Client: My target is a NurA domain-containing protein from the TACK group, possibly just one domain of it: MARVLRLPPRIKVLEALGSIADGRINVQDNEAEVTSSTGERTYKVIVRDDGRVYSTDNGTIYRGYIGYPIIALLMIKGKLPYDERIANALSGIPWKRLNETYRKYVIVEQIVLKKAEEKGVPRQVIMDFVNIVMKKLQSMKLVFDEDLVKQKTLF

My starting minibinder is: SIKEIIKIFQKIKQRVFKILKYIKKRIIKEFGADSEEGKKFEKIVFEVRKIFNRVLIKLRQEANQ

Where do they meet?

Consultant: The site spans target residues I20 to D29, which run from a helix through a loop into a strand, along with nearby E33 and T35, a helix and loop from M75 to Y82, and E84. The binder's second helix supplies most contacts, while its first reaches the target strand around N26 to Q28. Every structure and outcome here is a computed prediction, not a measurement.

Client: What does the replacement F46E do?

Consultant: F46, on the binder's second helix, only grazes the target's D22 and G23. The change is predicted to be harmless, with no real gain, so F46 stays. Glutamate makes equally little contact, which suggests the ring contributes little.

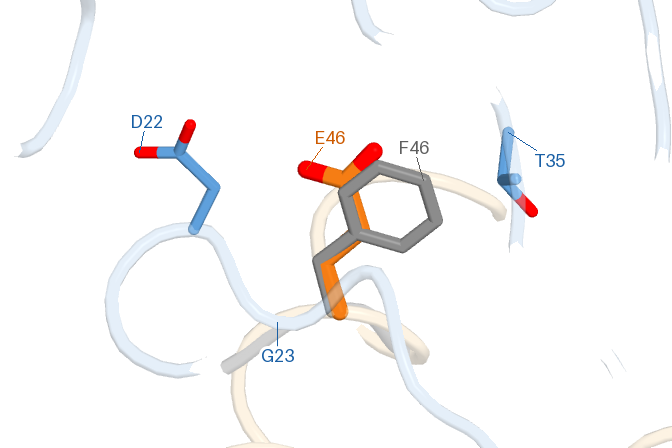
F46E beside target D22, G23 and T35, with the old side chain gray, the new one orange and target residues blue. In every panel, a dashed line is a polar contact in that particular model; a bond that most other predictions lack is treated as absent in the text.

Client: And K13Q, on the first helix?

Consultant: K13 hydrogen-bonds to the target's N26 and the backbone of V27. This design scores above the start and becomes the best design so far. Glutamine only brushes V27, and binder Q14 leaves target Q28, while binder K58 gains a salt bridge to target E84. The local contacts don't explain the improvement.

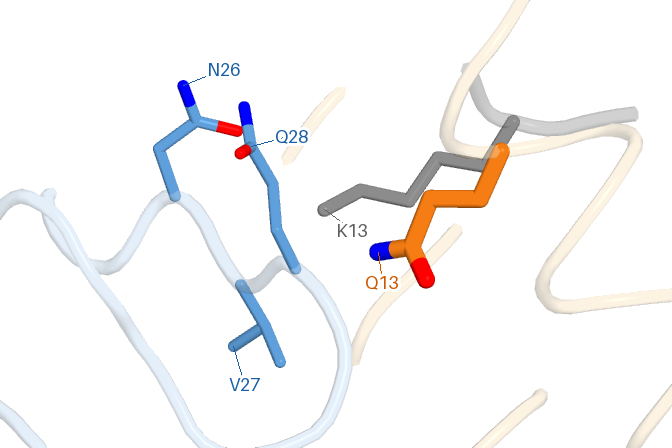
K13Q with target N26, V27 and Q28.

Client: Building on that, what about Q13M/I57M?

Consultant: Q13 skims the target's V27, and I57, on the second helix, rests against its I76 and Y82. The pair is predicted to be harmful and is dropped. Both methionines keep those contacts, but binder Q61 loses a hydrogen bond to the target's Y82 backbone. Neither replacement can be blamed individually.

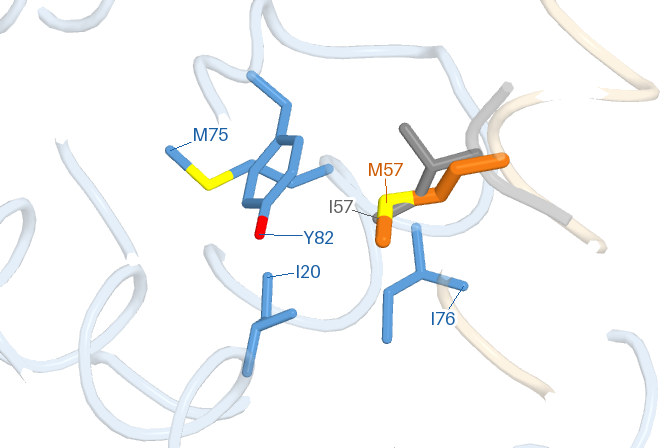
I57M with target I20, M75, I76 and Y82.

Client: What about I57T alone?

Consultant: That alters the same contact with the target's I76 and Y82. The design scores far below the best design so far, so I57 stays. No reliable binding pose emerges. Threonine is smaller and carries a hydroxyl, probably a poor match for this hydrophobic patch.

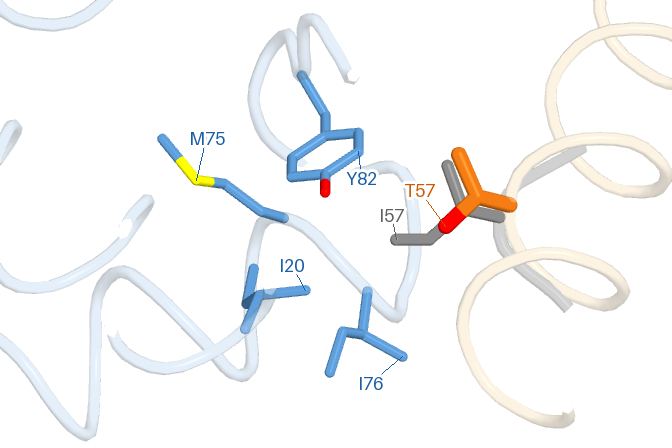
I57T overlaid on the earlier design's pose, with target I20, M75, I76 and Y82.

Client: How does K50L fare?

Consultant: K50 lies against the target's A21, D22 and G23, where helix turns into loop. The leucine design is expected to be a weaker binder and is set aside. It keeps A21 and G23 but loses D22, and binder K58 loses its salt bridge. A polar side chain may better suit the acidic residue and backbone carbonyls here.

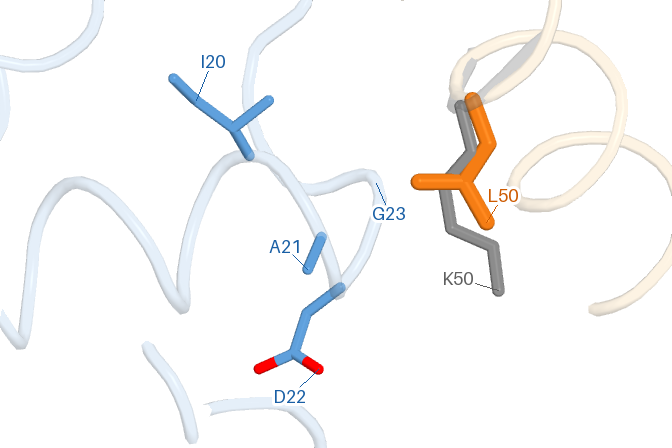
K50L with target I20, A21, D22 and G23.

Client: And Q61N/N64H, near the binder's C-terminus?

Consultant: Q61 hydrogen-bonds to the target's Y82 backbone, and N64 just reaches its G78. The predicted effect is negative, so neither is kept. Histidine settles against G78, but asparagine finds no stable partner, and the binder's K58 salt bridge disappears. Asparagine may be too short, though the pairing leaves that uncertain.

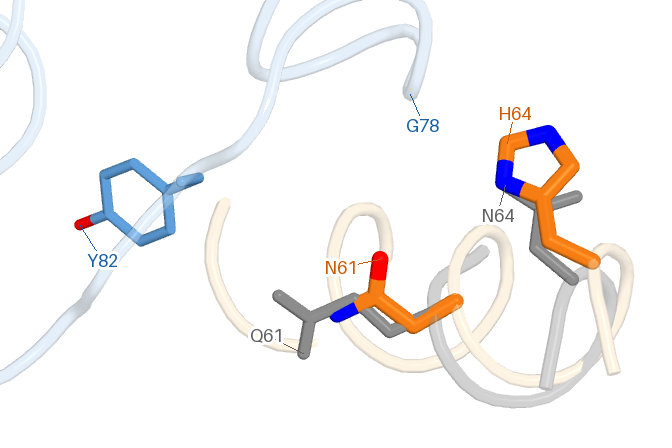
Q61N/N64H with target G78 and Y82.

Client: What happens with Q10H/R54M?

Consultant: Q10, on the first helix, grazes the target's D29, while R54, on the second, lies against its E84 and forms a salt bridge. This design is inferior by the score and is discarded. Histidine makes no lasting contact, and methionine touches E84 without pairing with its charge. The lost bridge is a plausible cause, but it isn't isolated.

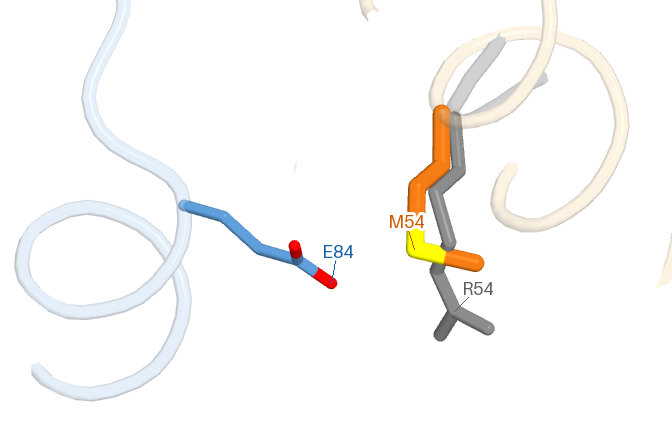
R54M with target E84.

Client: How about R49K?

Consultant: R49 hydrogen-bonds to the target's G23 backbone and lies across I25 and N26. Lysine is predicted to be harmful, so arginine stays. It touches G23 and N26 but loses the hydrogen bond and I25. Positive charge alone apparently cannot reproduce the fit of arginine's broad, flat tip.

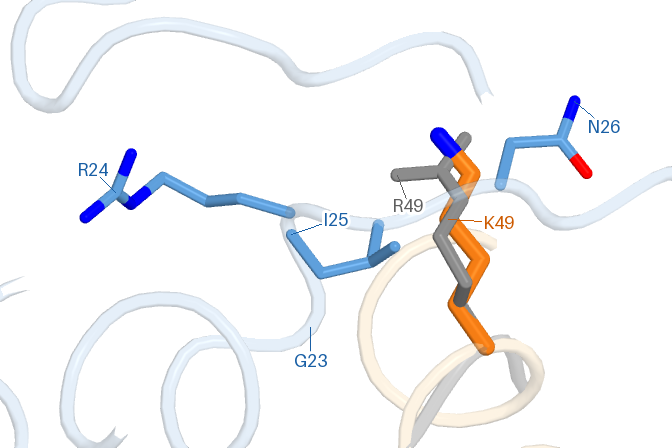
R49K with target G23, R24, I25 and N26.

Client: What does R60Y do?

Consultant: R60 hydrogen-bonds to the target's I76 backbone and touches K77 and G78, placing its positive charge near that of K77. The tyrosine design is expected to be a much stronger binder and becomes the best design so far. Y60 lies against K77 and hydrogen-bonds to it, so repulsion probably gives way to a favorable contact. Binder Q10 also gains backbone hydrogen bonds to target V27 and D29 and contact with Q28, although binder N53, K58 and Q61 each lose a contact.

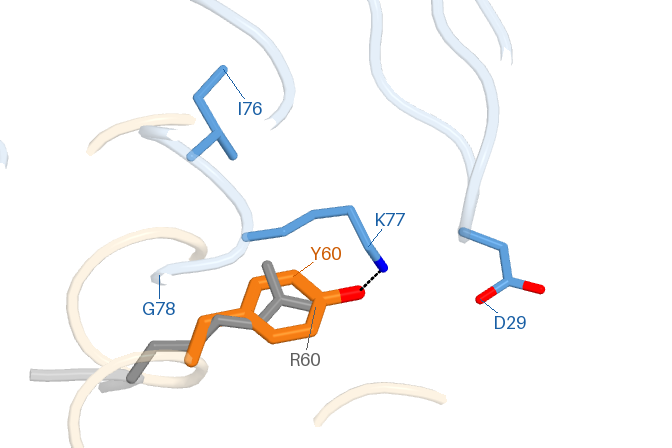
R60Y with target D29, I76, K77 and G78.

Client: With Y60 in place, what about R49P?

Consultant: R49 bonds to the target's G23 backbone and covers G23, I25 and N26. The design scores level with the best design so far and isn't adopted. Proline touches only G23, but binder F17 now meets target N26, and binder F46 meets R24 and T35. Those gains may compensate, so arginine's hydrogen bond seems dispensable, even though proline usually strains a helix.

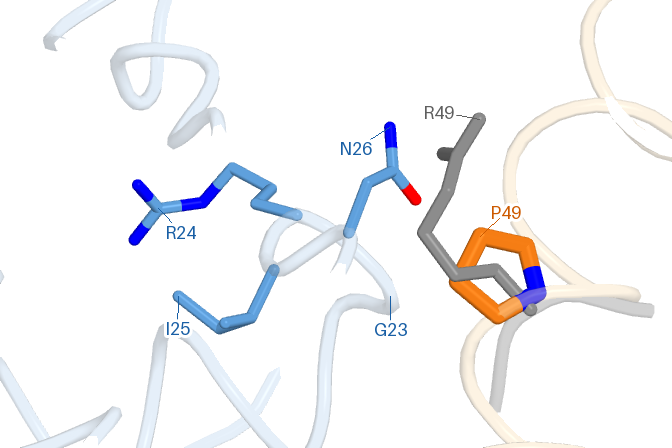
R49P with target G23, R24, I25 and N26.

Client: And Q10L/F46R?

Consultant: Q10 bonds to the target's V27 and D29 backbones and touches Q28, while F46 skims its D22 and G23. The pair is superior by the score, giving a new best design so far. L10 rests on D29, and R46 on G23 and R24, despite R24's like charge. Binder Y60 gains a hydrogen bond to target D29 and contact with I76, while binder R54 and L56 lose some packing. Better seating of Y60 may help, but the credit can't be divided.

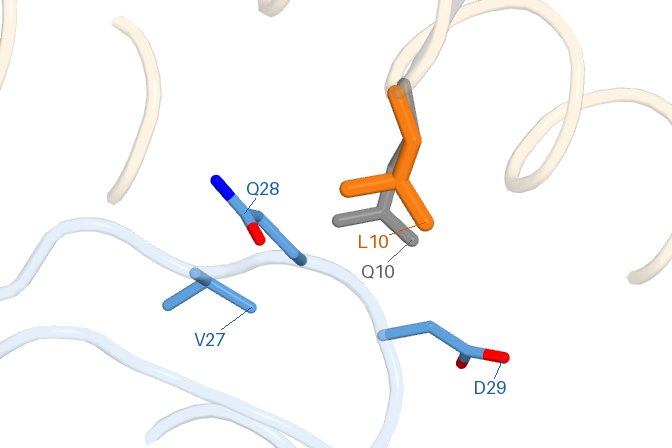
Q10L with target V27, Q28 and D29.

Client: From there, what does Q13E/R49Y do?

Consultant: Q13 now hydrogen-bonds to the target's V27 backbone, and R49 keeps its G23 bond and its contacts with I25 and N26. The predicted effect is strongly negative, and both are rejected. Glutamate only grazes N26 and V27, while tyrosine lies on G23, R24 and N26. Both hydrogen bonds vanish, but the contacts don't establish whether that, the new charge or the bulky ring is responsible.

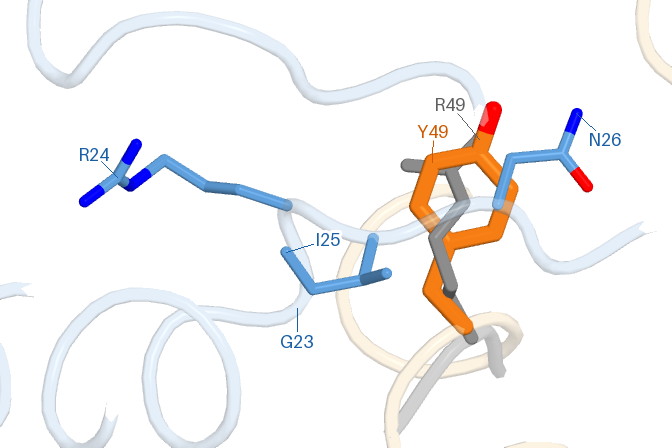
R49Y with target G23, R24, I25 and N26.

Client: What about K50N?

Consultant: K50 still sits against the target's A21, D22 and G23. Asparagine is predicted to be harmless but no improvement, so lysine stays. Its amide hydrogen-bonds to the backbones of I20 and A21. Given the leucine result, polarity seems more important here than positive charge.

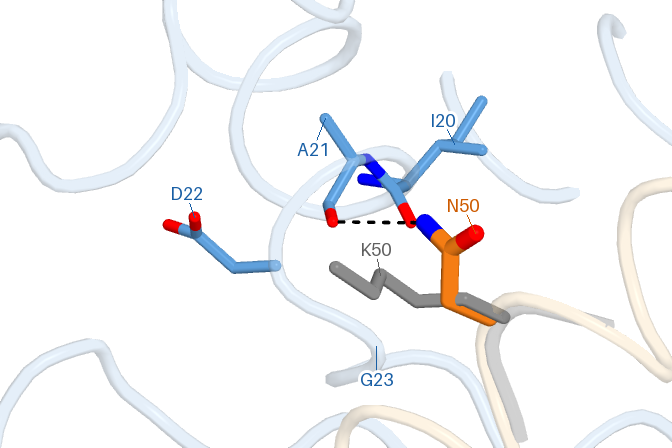
K50N with target I20, A21, D22 and G23.

Client: And Q14F?

Consultant: Q14, on the first helix, has only marginal contact with the target's Q28. The predicted effect is neutral, and Q14 remains. Phenylalanine gets no more contact, so the position probably lies too far out for a ring to help.

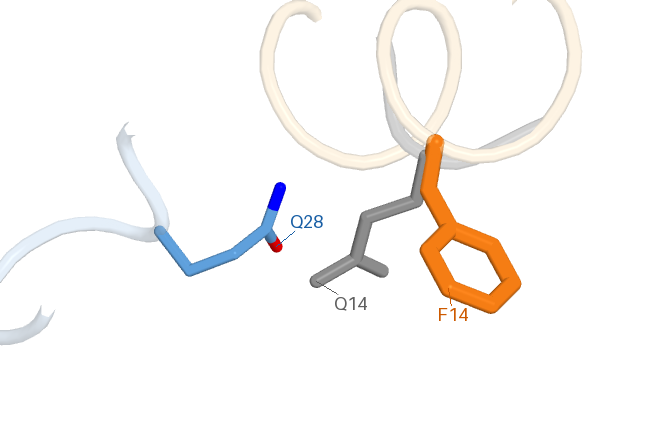
Q14F with target Q28.

Client: How does Q13S fare?

Consultant: Q13 supplies the hydrogen bond to the target's V27 backbone. The serine design scores about the same and isn't carried forward. Serine holds no consistent contact, but binder L10 now reaches V27, possibly making up for the lost bond.

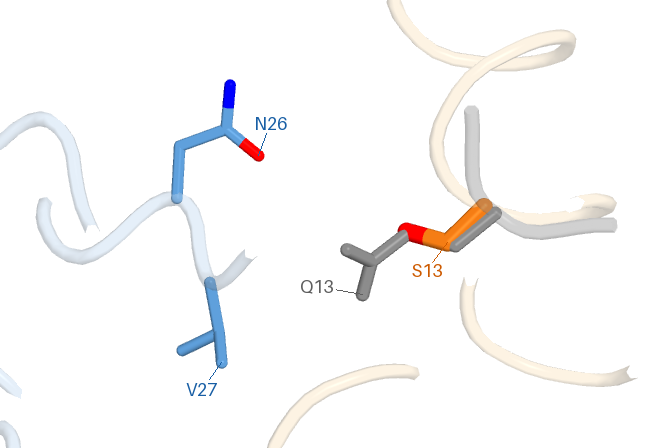
Q13S with target N26 and V27.

Client: What happens with N53I?

Consultant: N53, midway along the second helix, bonds to the target's I25 backbone and touches I76. This design is expected to bind about as well, so N53 stays. Isoleucine fits against G23, I25 and I76, while binder K50 loses target A21. Hydrophobic packing appears to substitute for the hydrogen bond.

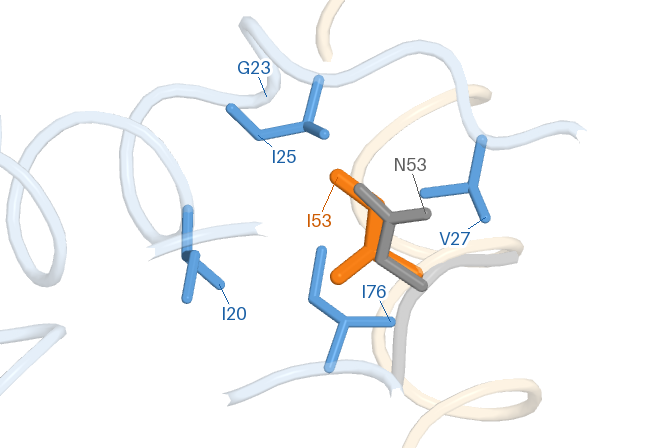
N53I with target I20, G23, I25, V27 and I76.

Client: And R49Q/Q61R?

Consultant: R49 bonds to the target's G23 backbone and covers I25 and N26, while Q61 has no settled partner by now. The pair is predicted to be helpful and gives the new best design so far. Q49 keeps the packing and hydrogen-bonds to N26 and the I25 backbone. R61 touches target G78 and bonds to the M75 and L80 backbones. Binder R46 takes over the G23 bond, no longer crowding R24's charge, and binder L10 reaches target V27. The added backbone bonds probably help, though neither replacement is tested alone.

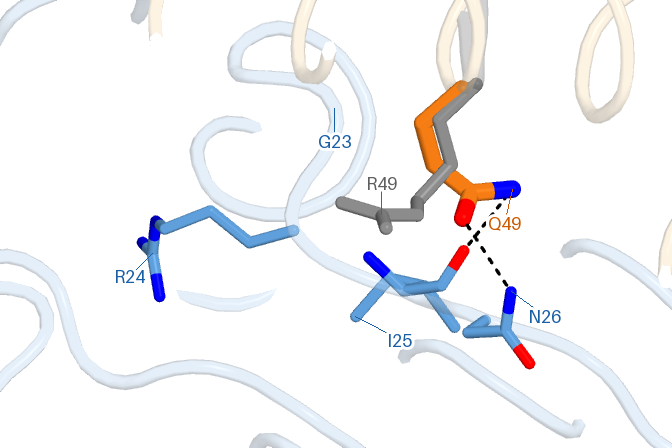
R49Q with target G23, R24, I25 and N26.

Client: What does I57V do?

Consultant: I57 still rests on the target's I76 and Y82. Valine is neither superior nor inferior by the score, so isoleucine stays. Both contacts survive, while binder R54 regains packing on target E84 and binder K50 loses G23. Valine is about threonine's size, which suggests that threonine's problem is its polarity.

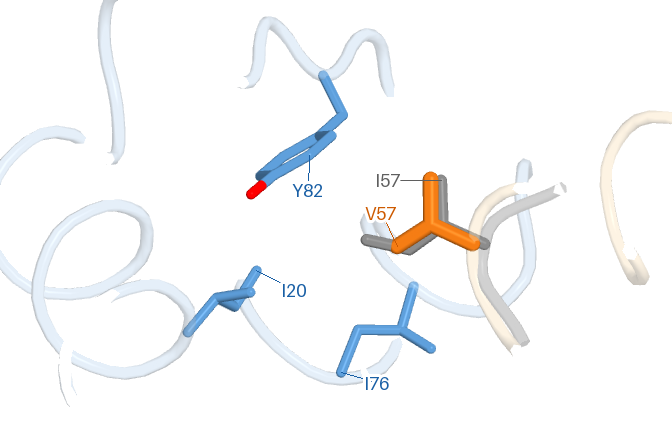
I57V with target I20, I76 and Y82.

Client: Which design comes out best overall?

Consultant: The one carrying Q10L/K13Q/F46R/R49Q/R60Y/Q61R. It scores far above the start, and its interface is predicted with confidence. Its sequence is: SIKEIIKIFLKIQQRVFKILKYIKKRIIKEFGADSEEGKKFEKIVREVQKIFNRVLIKLYREANQ

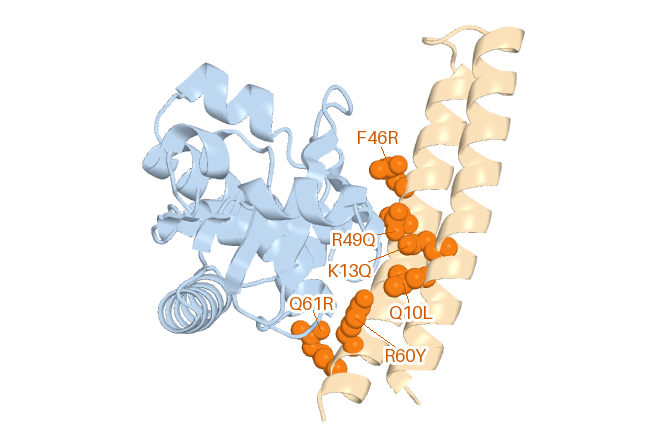
The final complex, with the target pale blue, the binder pale orange and side chains that differ from the start as orange spheres.

Client: So what does this target want from a binder?

Consultant: The predictions favor a hydrophobic anchor surrounded by hydrogen bonds, many to the target's backbone. Binder position 57 needs a nonpolar side chain, isoleucine or valine, against target I76 and Y82. At binder position 60, tyrosine against target K77 gives the clearest gain from a single replacement.

Along the target's G23 to N26 stretch, the favored arrangement is binder R46 and Q49, with asparagine or isoleucine at 53 and polar lysine or asparagine at 50. Binder R61 and N64 bond to backbone between target M75 and L80, and binder R54 pairs with target E84. On the first helix, L10 covers target V27 and D29, position 13 suits glutamine or serine, and position 14 seems to matter little. The support for L10, R46, Q49 and R61 comes only from paired replacements.

The predictions argue against threonine at 57, arginine at 60 beside the target's K77, leucine at 50 and lysine at 49. They also disfavor Q13E/R49Y strongly, and Q13M/I57M, Q61N/N64H and Q10H/R54M more moderately, without showing which half of each pair does the damage.